# Mutating an antibody Fv against Blr0366

The target is the Blr0366 protein from Bradyrhizobium: MRTGRHRCCASCIREDGPYLIGMMKLTLVQDQAIQALMAGIVGAETFDRVFAGIRFDNIEGTMLYAFAGNAEVASDIEDSYSPYIAAVASQVLDKQVDVVIVMPKVLQ

The starting Fv, with each chain numbered sequentially: VH: QVELVQSGAEVKKPGESLKISCKGSGYSSTARTIGWVRQAPGKGLEWMGIIDPRFSSIRYSPSFQGQVTISADKSISTAYLQWSSLKASDTAMYYCATKRKRSVAFAYWGQGTLVTVSS VL: DIALTQPASVSGSPGQSITISCTGTSSDGVNLDYVSWYQQHPGKAPKLMIYDVNKRSSGVSNRFSGSKSGNTASLTISGLQAEDEADYYCSSLILNIPAQVFGGGTKLTVL

Backbone model:
Amino acid sequence: MRTGRHRCCASCIREDGPYLIGMMKLTLVQDQAIQALMAGIVGAETFDRVFAGIRFDNIEGTMLYAFAGNAEVASDIEDSYSPYIAAVASQVLDKQVDVVIVMPKVLQ
Amino acid sequence: QVELVQSGAEVKKPGESLKISCKGSGYSSTARTIGWVRQAPGKGLEWMGIIDPRFSSIRYSPSFQGQVTISADKSISTAYLQWSSLKASDTAMYYCATKRKRSVAFAYWGQGTLVTVSS
Amino acid sequence: DIALTQPASVSGSPGQSITISCTGTSSDGVNLDYVSWYQQHPGKAPKLMIYDVNKRSSGVSNRFSGSKSGNTASLTISGLQAEDEADYYCSSLILNIPAQVFGGGTKLTVL
Repeated sequence: MRTGRHRCCASCIREDGPYLIGMMKLTLVQDQAIQALMAGIVGAETFDRVFAGIRFDNIEGTMLYAFAGNAEVASDIEDSYSPYIAAVASQVLDKQVDVVIVMPKVLQ
Repeated sequence: QVELVQSGAEVKKPGESLKISCKGSGYSSTARTIGWVRQAPGKGLEWMGIIDPRFSSIRYSPSFQGQVTISADKSISTAYLQWSSLKASDTAMYYCATKRKRSVAFAYWGQGTLVTVSS
Repeated sequence: DIALTQPASVSGSPGQSITISCTGTSSDGVNLDYVSWYQQHPGKAPKLMIYDVNKRSSGVSNRFSGSKSGNTASLTISGLQAEDEADYYCSSLILNIPAQVFGGGTKLTVL
């Protein structure tokens, strides 16, 4: 995996806000676009049931991070849908996405 | 190890109904994504559809939408393929298969169920 | 509505290398990053050989390798042996039909 979080070097720290190292936050529009395309792929009813509350949050290199309700749901989405999410996200972000990690939401 | 065991061969007449099964074992999930693949005699593989009982989601190939019913019983780790009215053209080998994690590849296949429909 | 095109047949002599192609187009929604290859001997279920372009399934000989370039994925079998004679299918993800598709299959004959 690439460890870089910036354009310039592996040791450079991004200075804009709370996020450390090379991570690029997705905009709300990008997150919503990925969700909409996934809903088109799996069907709206399936999307609402399966992907309830999902958020596509950030990208590090070619690794996209998403957050879903709990660990079981996150693991199941990753197992079954990560190839579809990667393809859709690559299209929305105009960047290569090779790996999708779905994590449980952190509430505090 | 993951193992998929399918119901036995069937000989049927046109117009009869049929439900064949695919039972999974050897993994902790009581339900995994199961795909159905048809192979007519002497022909290639055709993707029919997929079911994910964990999410109660089913997707059909356009060629098979409305032609068959895919279902599952998560409690016994079994997927089903069903016809309400068989046709002679339904004569084929039917395989079930399950995916590798984080891939679309079918890593584990059942032994196949031969369905013969003739008058 | 086929999105993956394979040659109907290929042949080779023992010891040679052969390549089977699988061609898709992006206009059909094919994503070859997820191409897989299956071997099927007569009367047997398909067996996964290669997945995700170039990863060998467990127990598969290193004589089998996969690659892709542009709109074409390739399965290469080196050191061809008699038992390699079989039908070979590619398969991959299709986004505009939210499903998977198989290529039409290639019969490999070992001369």

Nothing here comes from an assay; all structures and binding effects are a model's predictions.

1. Versus the running best, for now the starting Fv, a mutant with glycine in place of VH Arg59, lysine in place of VL Tyr34 and histidine in place of VL Leu95 is predicted to bind worse. The arginine, in CDR-H2, hydrogen-bonds to the backbone of target Ile41 and Val42, while the tyrosine and leucine rest on target Pro83 and Ala87. The mutant has no reliable pose, so losing these contacts is only a likely cause.

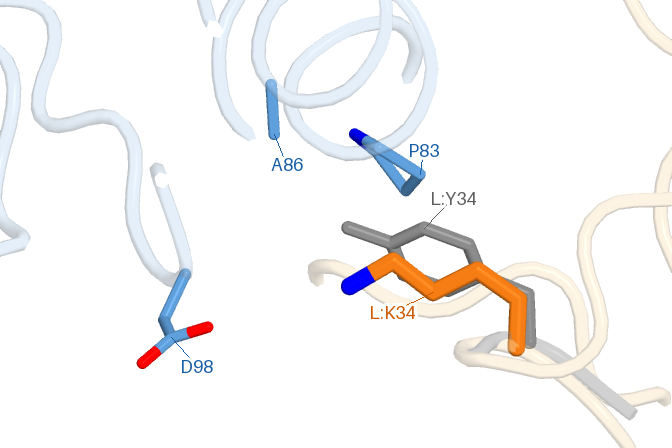
Lysine in place of VL Tyr34 near target Pro83 and Ala86, with the old side chain gray, the new orange and the target's residues blue. Here and below, any dashes link polar atoms that lie close in one sampled model; some don't hold up in repeat predictions, and the text doesn't count them.

2. The binder bearing tyrosine in place of VH Ser56, glycine in place of VH Ser103 and glutamate in place of VL Leu95 is expected to stick far worse than the running best. Originally, VH Ser56 makes a backbone hydrogen bond to target Arg49, and VH Ser103 grazes target Pro83. No dependable complex emerges, but putting a charge against nonpolar target Ala87 may be costly.

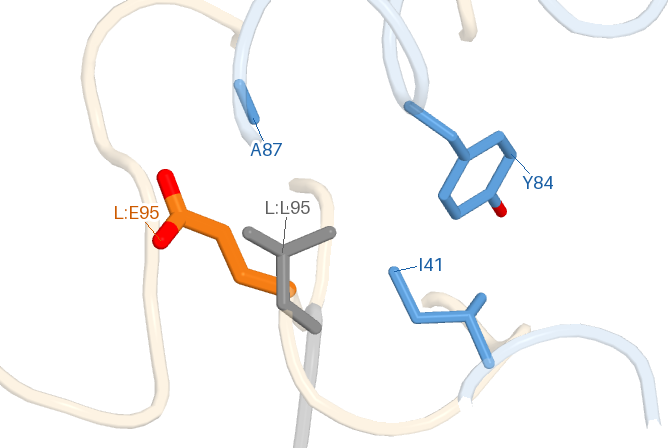
Glutamate in place of VL Leu95, near target Ile41, Tyr84 and Ala87.

3. Next comes aspartate in place of both VL Tyr34 and VL Leu95. Predicted verdict: a loss. These CDR-L1 and CDR-L3 positions cover target Pro83 and Ala87, which offer a carboxylate little in return for shedding water. That is an inference, since the mutant's placement is uncertain.

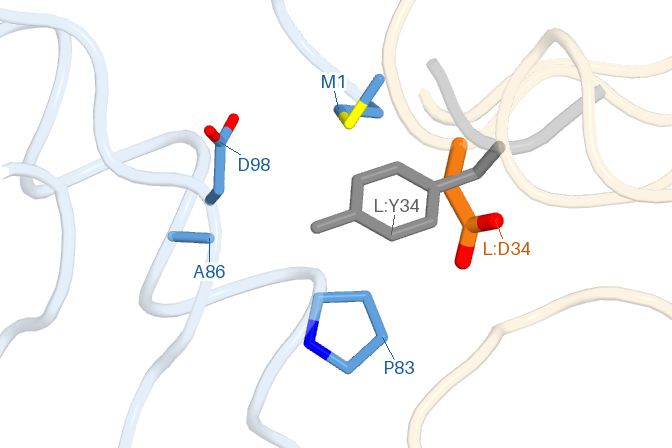
Aspartate in place of VL Tyr34, near target Pro83, Ala86 and Asp98.

4. When isoleucine in place of VH Phe55 and tyrosine in place of VH Lys99 are introduced, the modelled complex is far weaker. The phenylalanine lies against target Val50, Asp76, Ile77 and Tyr81, and the lysine just reaches target Asp79 and Ser80. Lost packing or lost charge could be responsible, and there is no trustworthy pose to consult.

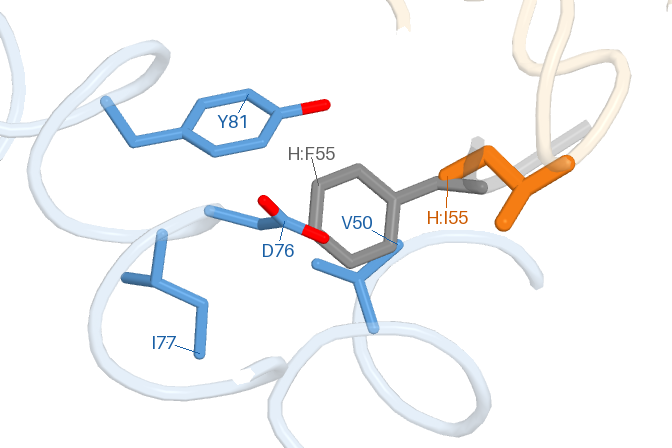
Isoleucine in place of VH Phe55, overlaid on the earlier design's pose beside target Val50, Asp76, Ile77 and Tyr81.

5. The computed outcome for methionine in place of VL Leu93 and arginine in place of VL Ala99, compared with the running best, is a large loss. Both original CDR-L3 residues meet target Tyr84, the alanine only faintly. The mutant cannot be placed with confidence; perhaps a bulky, charged arginine fits poorly beside that ring.

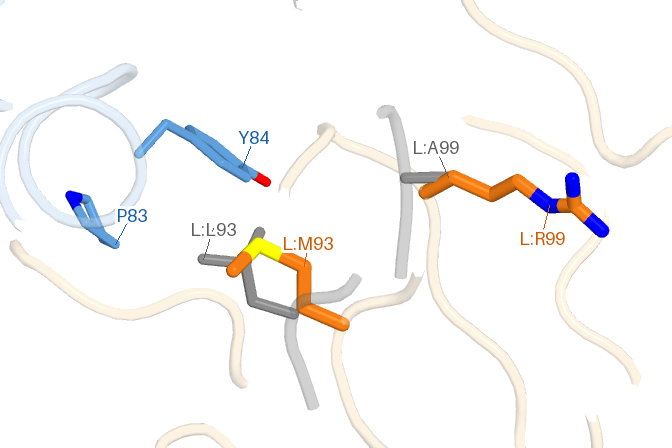
Methionine in place of VL Leu93 and arginine in place of VL Ala99, near target Pro83 and Tyr84.

6. With glutamine in place of VH Ser56 and leucine in place of VL Pro98, the target is expected to be bound worse than by the running best. The serine bonds to target Arg49 through backbone, and the proline sits on target Ile41. Either mutation might alter its loop's shape, though the new geometry is unresolved.

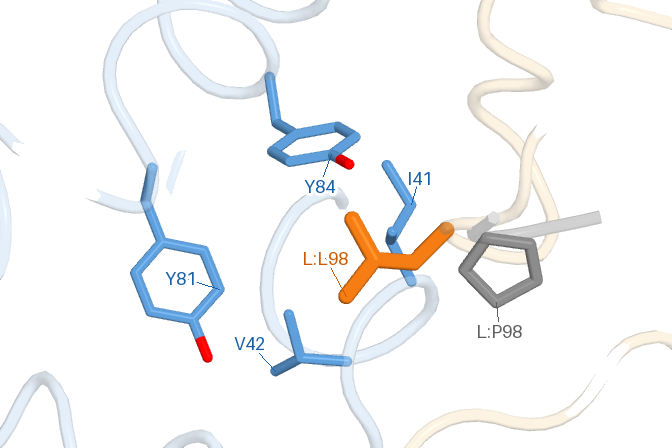
Leucine in place of VL Pro98, near target Ile41, Val42, Tyr81 and Tyr84.

7. Versus the running best, a mutant with lysine in place of VH Arg54, tyrosine in place of VH Phe55 and glycine in place of VH Arg102 is predicted to bind about equally well. The lysine keeps the salt bridge to target Asp76 and adds one to Glu72. The tyrosine hydrogen-bonds to target Asp76 but leaves Ile77 and Tyr81, and the glycine forfeits a salt bridge to target Glu78. Hydrogen bonds to target Ser80 and Tyr81 also go. Gains and losses seem to cancel, and nothing is kept.

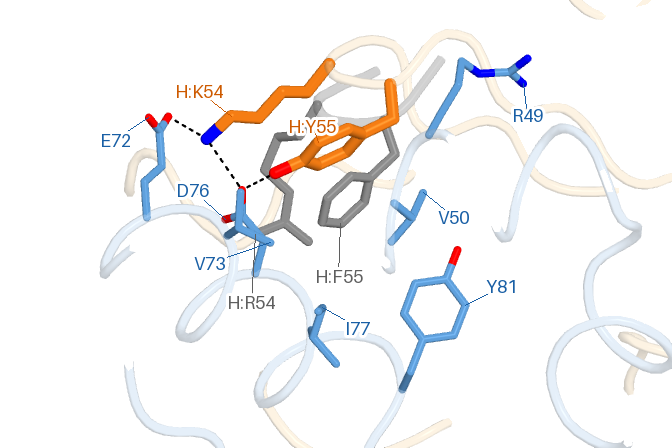
Tyrosine in place of VH Phe55 and lysine in place of VH Arg54, near target Val50, Glu72, Asp76 and Tyr81.

8. The binder bearing glycine in place of both VH Asp52 and VH Arg59, plus lysine in place of VL Pro98, sticks far worse than the running best in the prediction. No convincing pose is found. The glycines remove side chains that hydrogen-bond to target Ser80, Ile41 and Val42, and the lysine brings charge toward hydrophobic target Ile41; any of these could hurt.

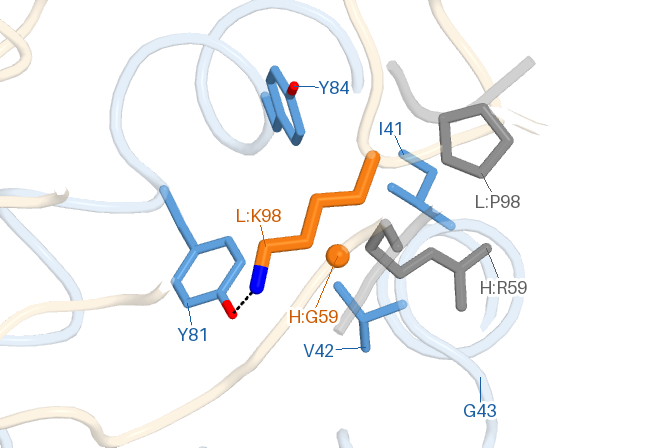
Lysine in place of VL Pro98 and glycine in place of VH Arg59, near target Ile41, Val42 and Tyr81.

9. Now take arginine in place of VH Ser103 and methionine in place of VL Pro98. Predicted verdict: a gain. The arginine only skims target Pro83, as the serine does. The long, flexible methionine extends proline's contact with target Ile41 to Tyr81 and Tyr84, making it the likelier contributor, though it is not tested alone. VL Tyr34 also gains a hydrogen bond to the backbone of target Pro83. Both mutations enter the running best.

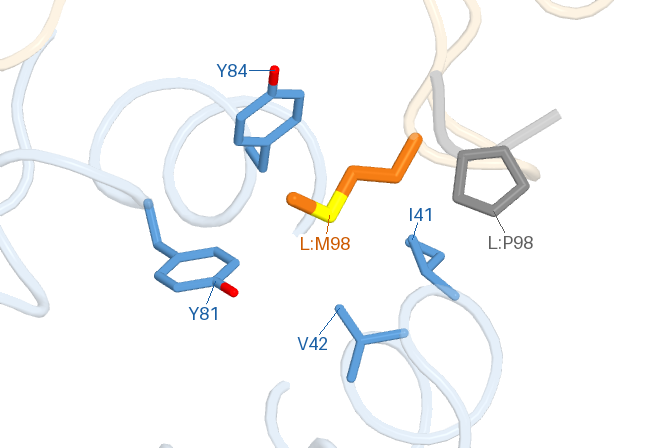
Methionine in place of VL Pro98, near target Ile41, Val42, Tyr81 and Tyr84.

10. When tyrosine in place of VH Arg54 and isoleucine in place of VL Leu95 are introduced, the computed complex is weaker. The arginine by now pairs with target Asp76 and Asp79, whereas the neutral tyrosine finds no lasting partner. The leucine spans target Ile41, Tyr84, Ala87 and Val88, but beta-branched isoleucine holds only Ala87. Both losses plausibly matter.

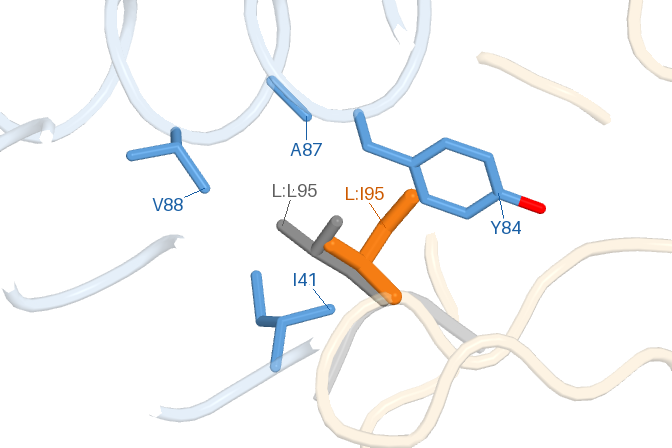
Isoleucine in place of VL Leu95, near target Ile41, Tyr84, Ala87 and Val88.

11. The predicted outcome for histidine in place of VH Lys101 and aspartate in place of VL Asn31, against the running best, is a large loss. The lysine, in CDR-H3, lies along target Asp79, while the asparagine brushes target Ala87. Removing positive charge near an acidic stretch may be the trouble, but the binding mode is unclear.

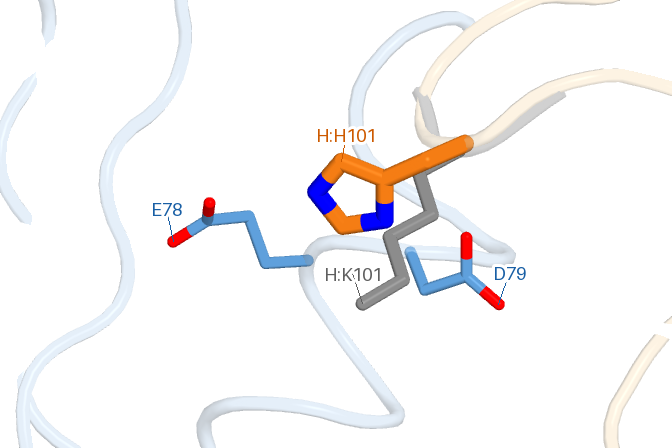
Histidine in place of VH Lys101, near target Glu78 and Asp79.

12. With isoleucine in place of VH Phe55 and tyrosine in place of VH Arg59, the target is expected to be bound better than by the running best. The isoleucine retains phenylalanine's contacts except target Ile77. The tyrosine trades arginine's bond to the target Ile41 backbone for packing against Val42 and Tyr81 and a hydrogen bond to Tyr81. Meanwhile VH Arg32 takes over from VH Arg54 at target Asp79 and Ser80. Both mutations are kept, suggesting that mutant 4 suffers from its VH Tyr99 or its different background.

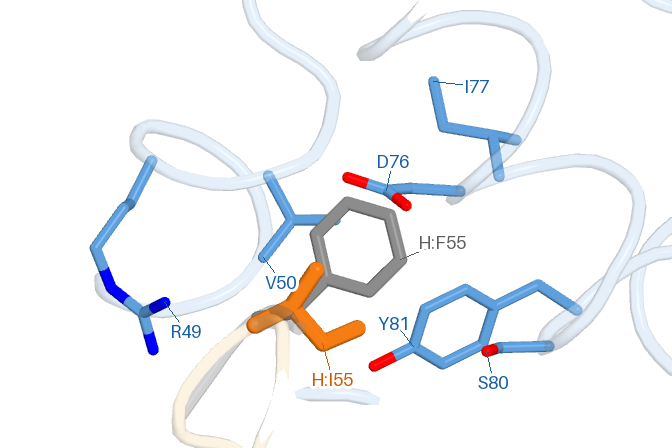
Isoleucine in place of VH Phe55, near target Arg49, Val50, Asp76 and Tyr81.

13. Versus the running best, a mutant with lysine in place of VH Arg54, glycine in place of VH Arg102 and methionine in place of VL Leu93 is predicted to bind better. The lysine replaces a now disengaged arginine and forms salt bridges with target Glu72 and Asp76. The glycine gives up bridges to target Glu78 and Asp79 but preserves the backbone hydrogen bond to Asp79. The methionine covers target Pro83 as well as Tyr84. All three carry forward, and their earlier showing in mutants 5 and 7 suggests that context matters.

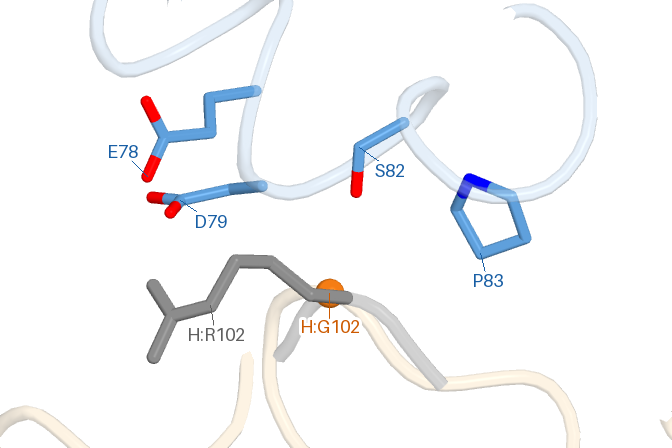
Glycine in place of VH Arg102, near target Glu78 and Asp79.

14. Consider arginine in place of VH Tyr59, lysine in place of VH Gly102 and glycine in place of VL Ala99. Computed verdict: about neutral. The arginine regains the target Ile41 backbone at the expense of Val42 and Tyr81, and the glycine loses a faint touch on target Tyr84. The lysine's salt bridge to target Glu78 may compensate. The running best stands.

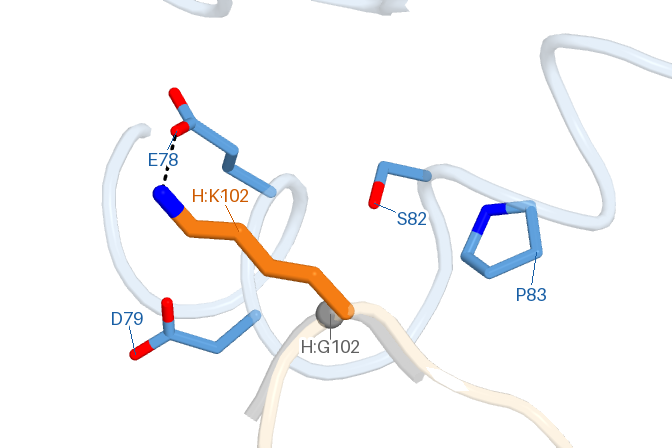
Lysine in place of VH Gly102, near target Glu78 and Asp79.

15. When tyrosine in place of VH Val104 and glutamine in place of VL Asn31 are introduced, the modelled complex is far weaker. The tyrosine keeps valine's contact with target Pro83 and adds Tyr84, while the glutamine stays marginal at target Ala87. VH Lys99 loses a hydrogen bond to the target Asp79 backbone, but the contacts do not explain so large a drop.

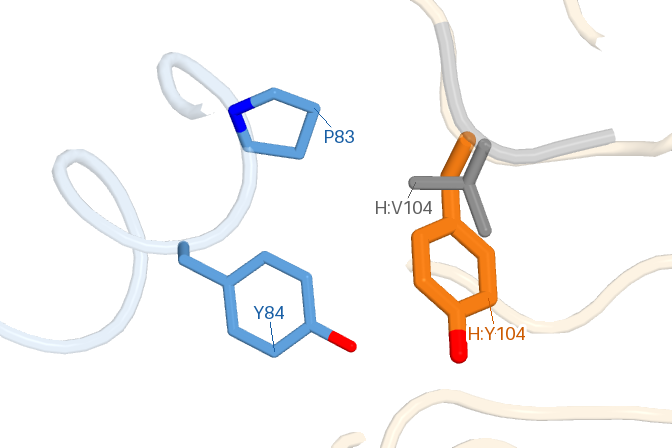
Tyrosine in place of VH Val104, near target Pro83 and Tyr84.

16. The predicted outcome for glycine in place of VL Ile97 and isoleucine in place of VL Met98, relative to the running best, is a loss. VL position 97 remains peripheral, and the new isoleucine meets target Ile41, Val42, Tyr81 and Tyr84 just as methionine does. VL Leu95 gains packing, while VH Lys99 again loses its bond to target Asp79. These contacts give no clear cause.

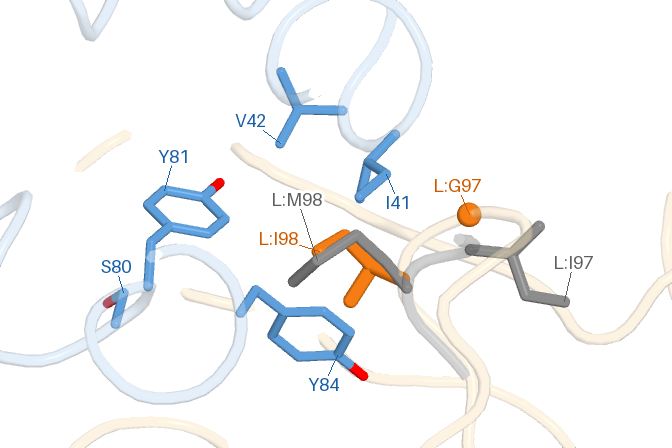
Isoleucine in place of VL Met98 and glycine in place of VL Ile97, near target Ile41, Val42, Tyr81 and Tyr84.

The overall best is mutant 13, predicted to bind far better than the start, with a confidently modelled interface. It has acquired VH Lys54, Ile55, Tyr59, Gly102 and Arg103, plus VL Met93 and Met98: VH: QVELVQSGAEVKKPGESLKISCKGSGYSSTARTIGWVRQAPGKGLEWMGIIDPKISSIYYSPSFQGQVTISADKSISTAYLQWSSLKASDTAMYYCATKRKGRVAFAYWGQGTLVTVSS VL: DIALTQPASVSGSPGQSITISCTGTSSDGVNLDYVSWYQQHPGKAPKLMIYDVNKRSSGVSNRFSGSKSGNTASLTISGLQAEDEADYYCSSMILNIMAQVFGGGTKLTVL

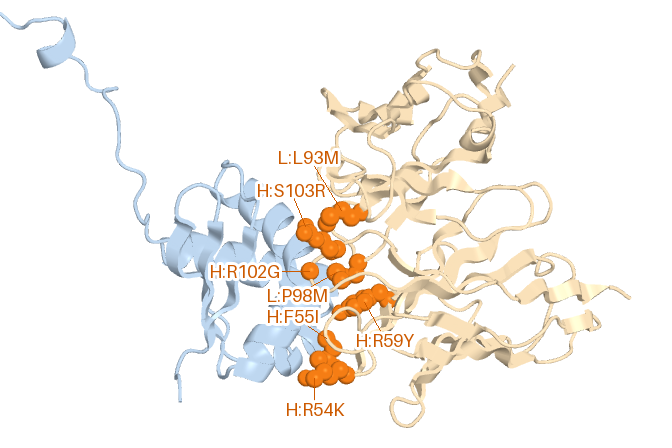
The whole final complex, with the target pale blue, the binder pale orange and side chains that differ from the start as orange spheres.

The predictions favor positive charge toward target Glu72, Asp76 and Asp79, supplied by VH Arg32, Lys54, Lys99 and Lys101. VH position 102 can be glycine, since its backbone makes the hydrogen bond. They also favor hydrophobic cover: VH Ile55 on target Val50 and Tyr81, VH Tyr59 on target Val42 and Tyr81, VL Met98 across target Ile41, Val42, Tyr81 and Tyr84, and VL Met93, VL Tyr34 and VH Val104 around target Pro83. Small polar residues at VH 52, 56 and 57 provide hydrogen bonds to target Ser80, Arg49 and Tyr81, respectively.

Because the mutations come in groups, the cautions are tentative. The predictions lean against charge at VL 34, 95, 98 or 99, glycine at VH 52 or 59, larger side chains at VH 56 or 104, and replacing VH Lys99, VH Lys101, VL Asn31 or VL Leu95.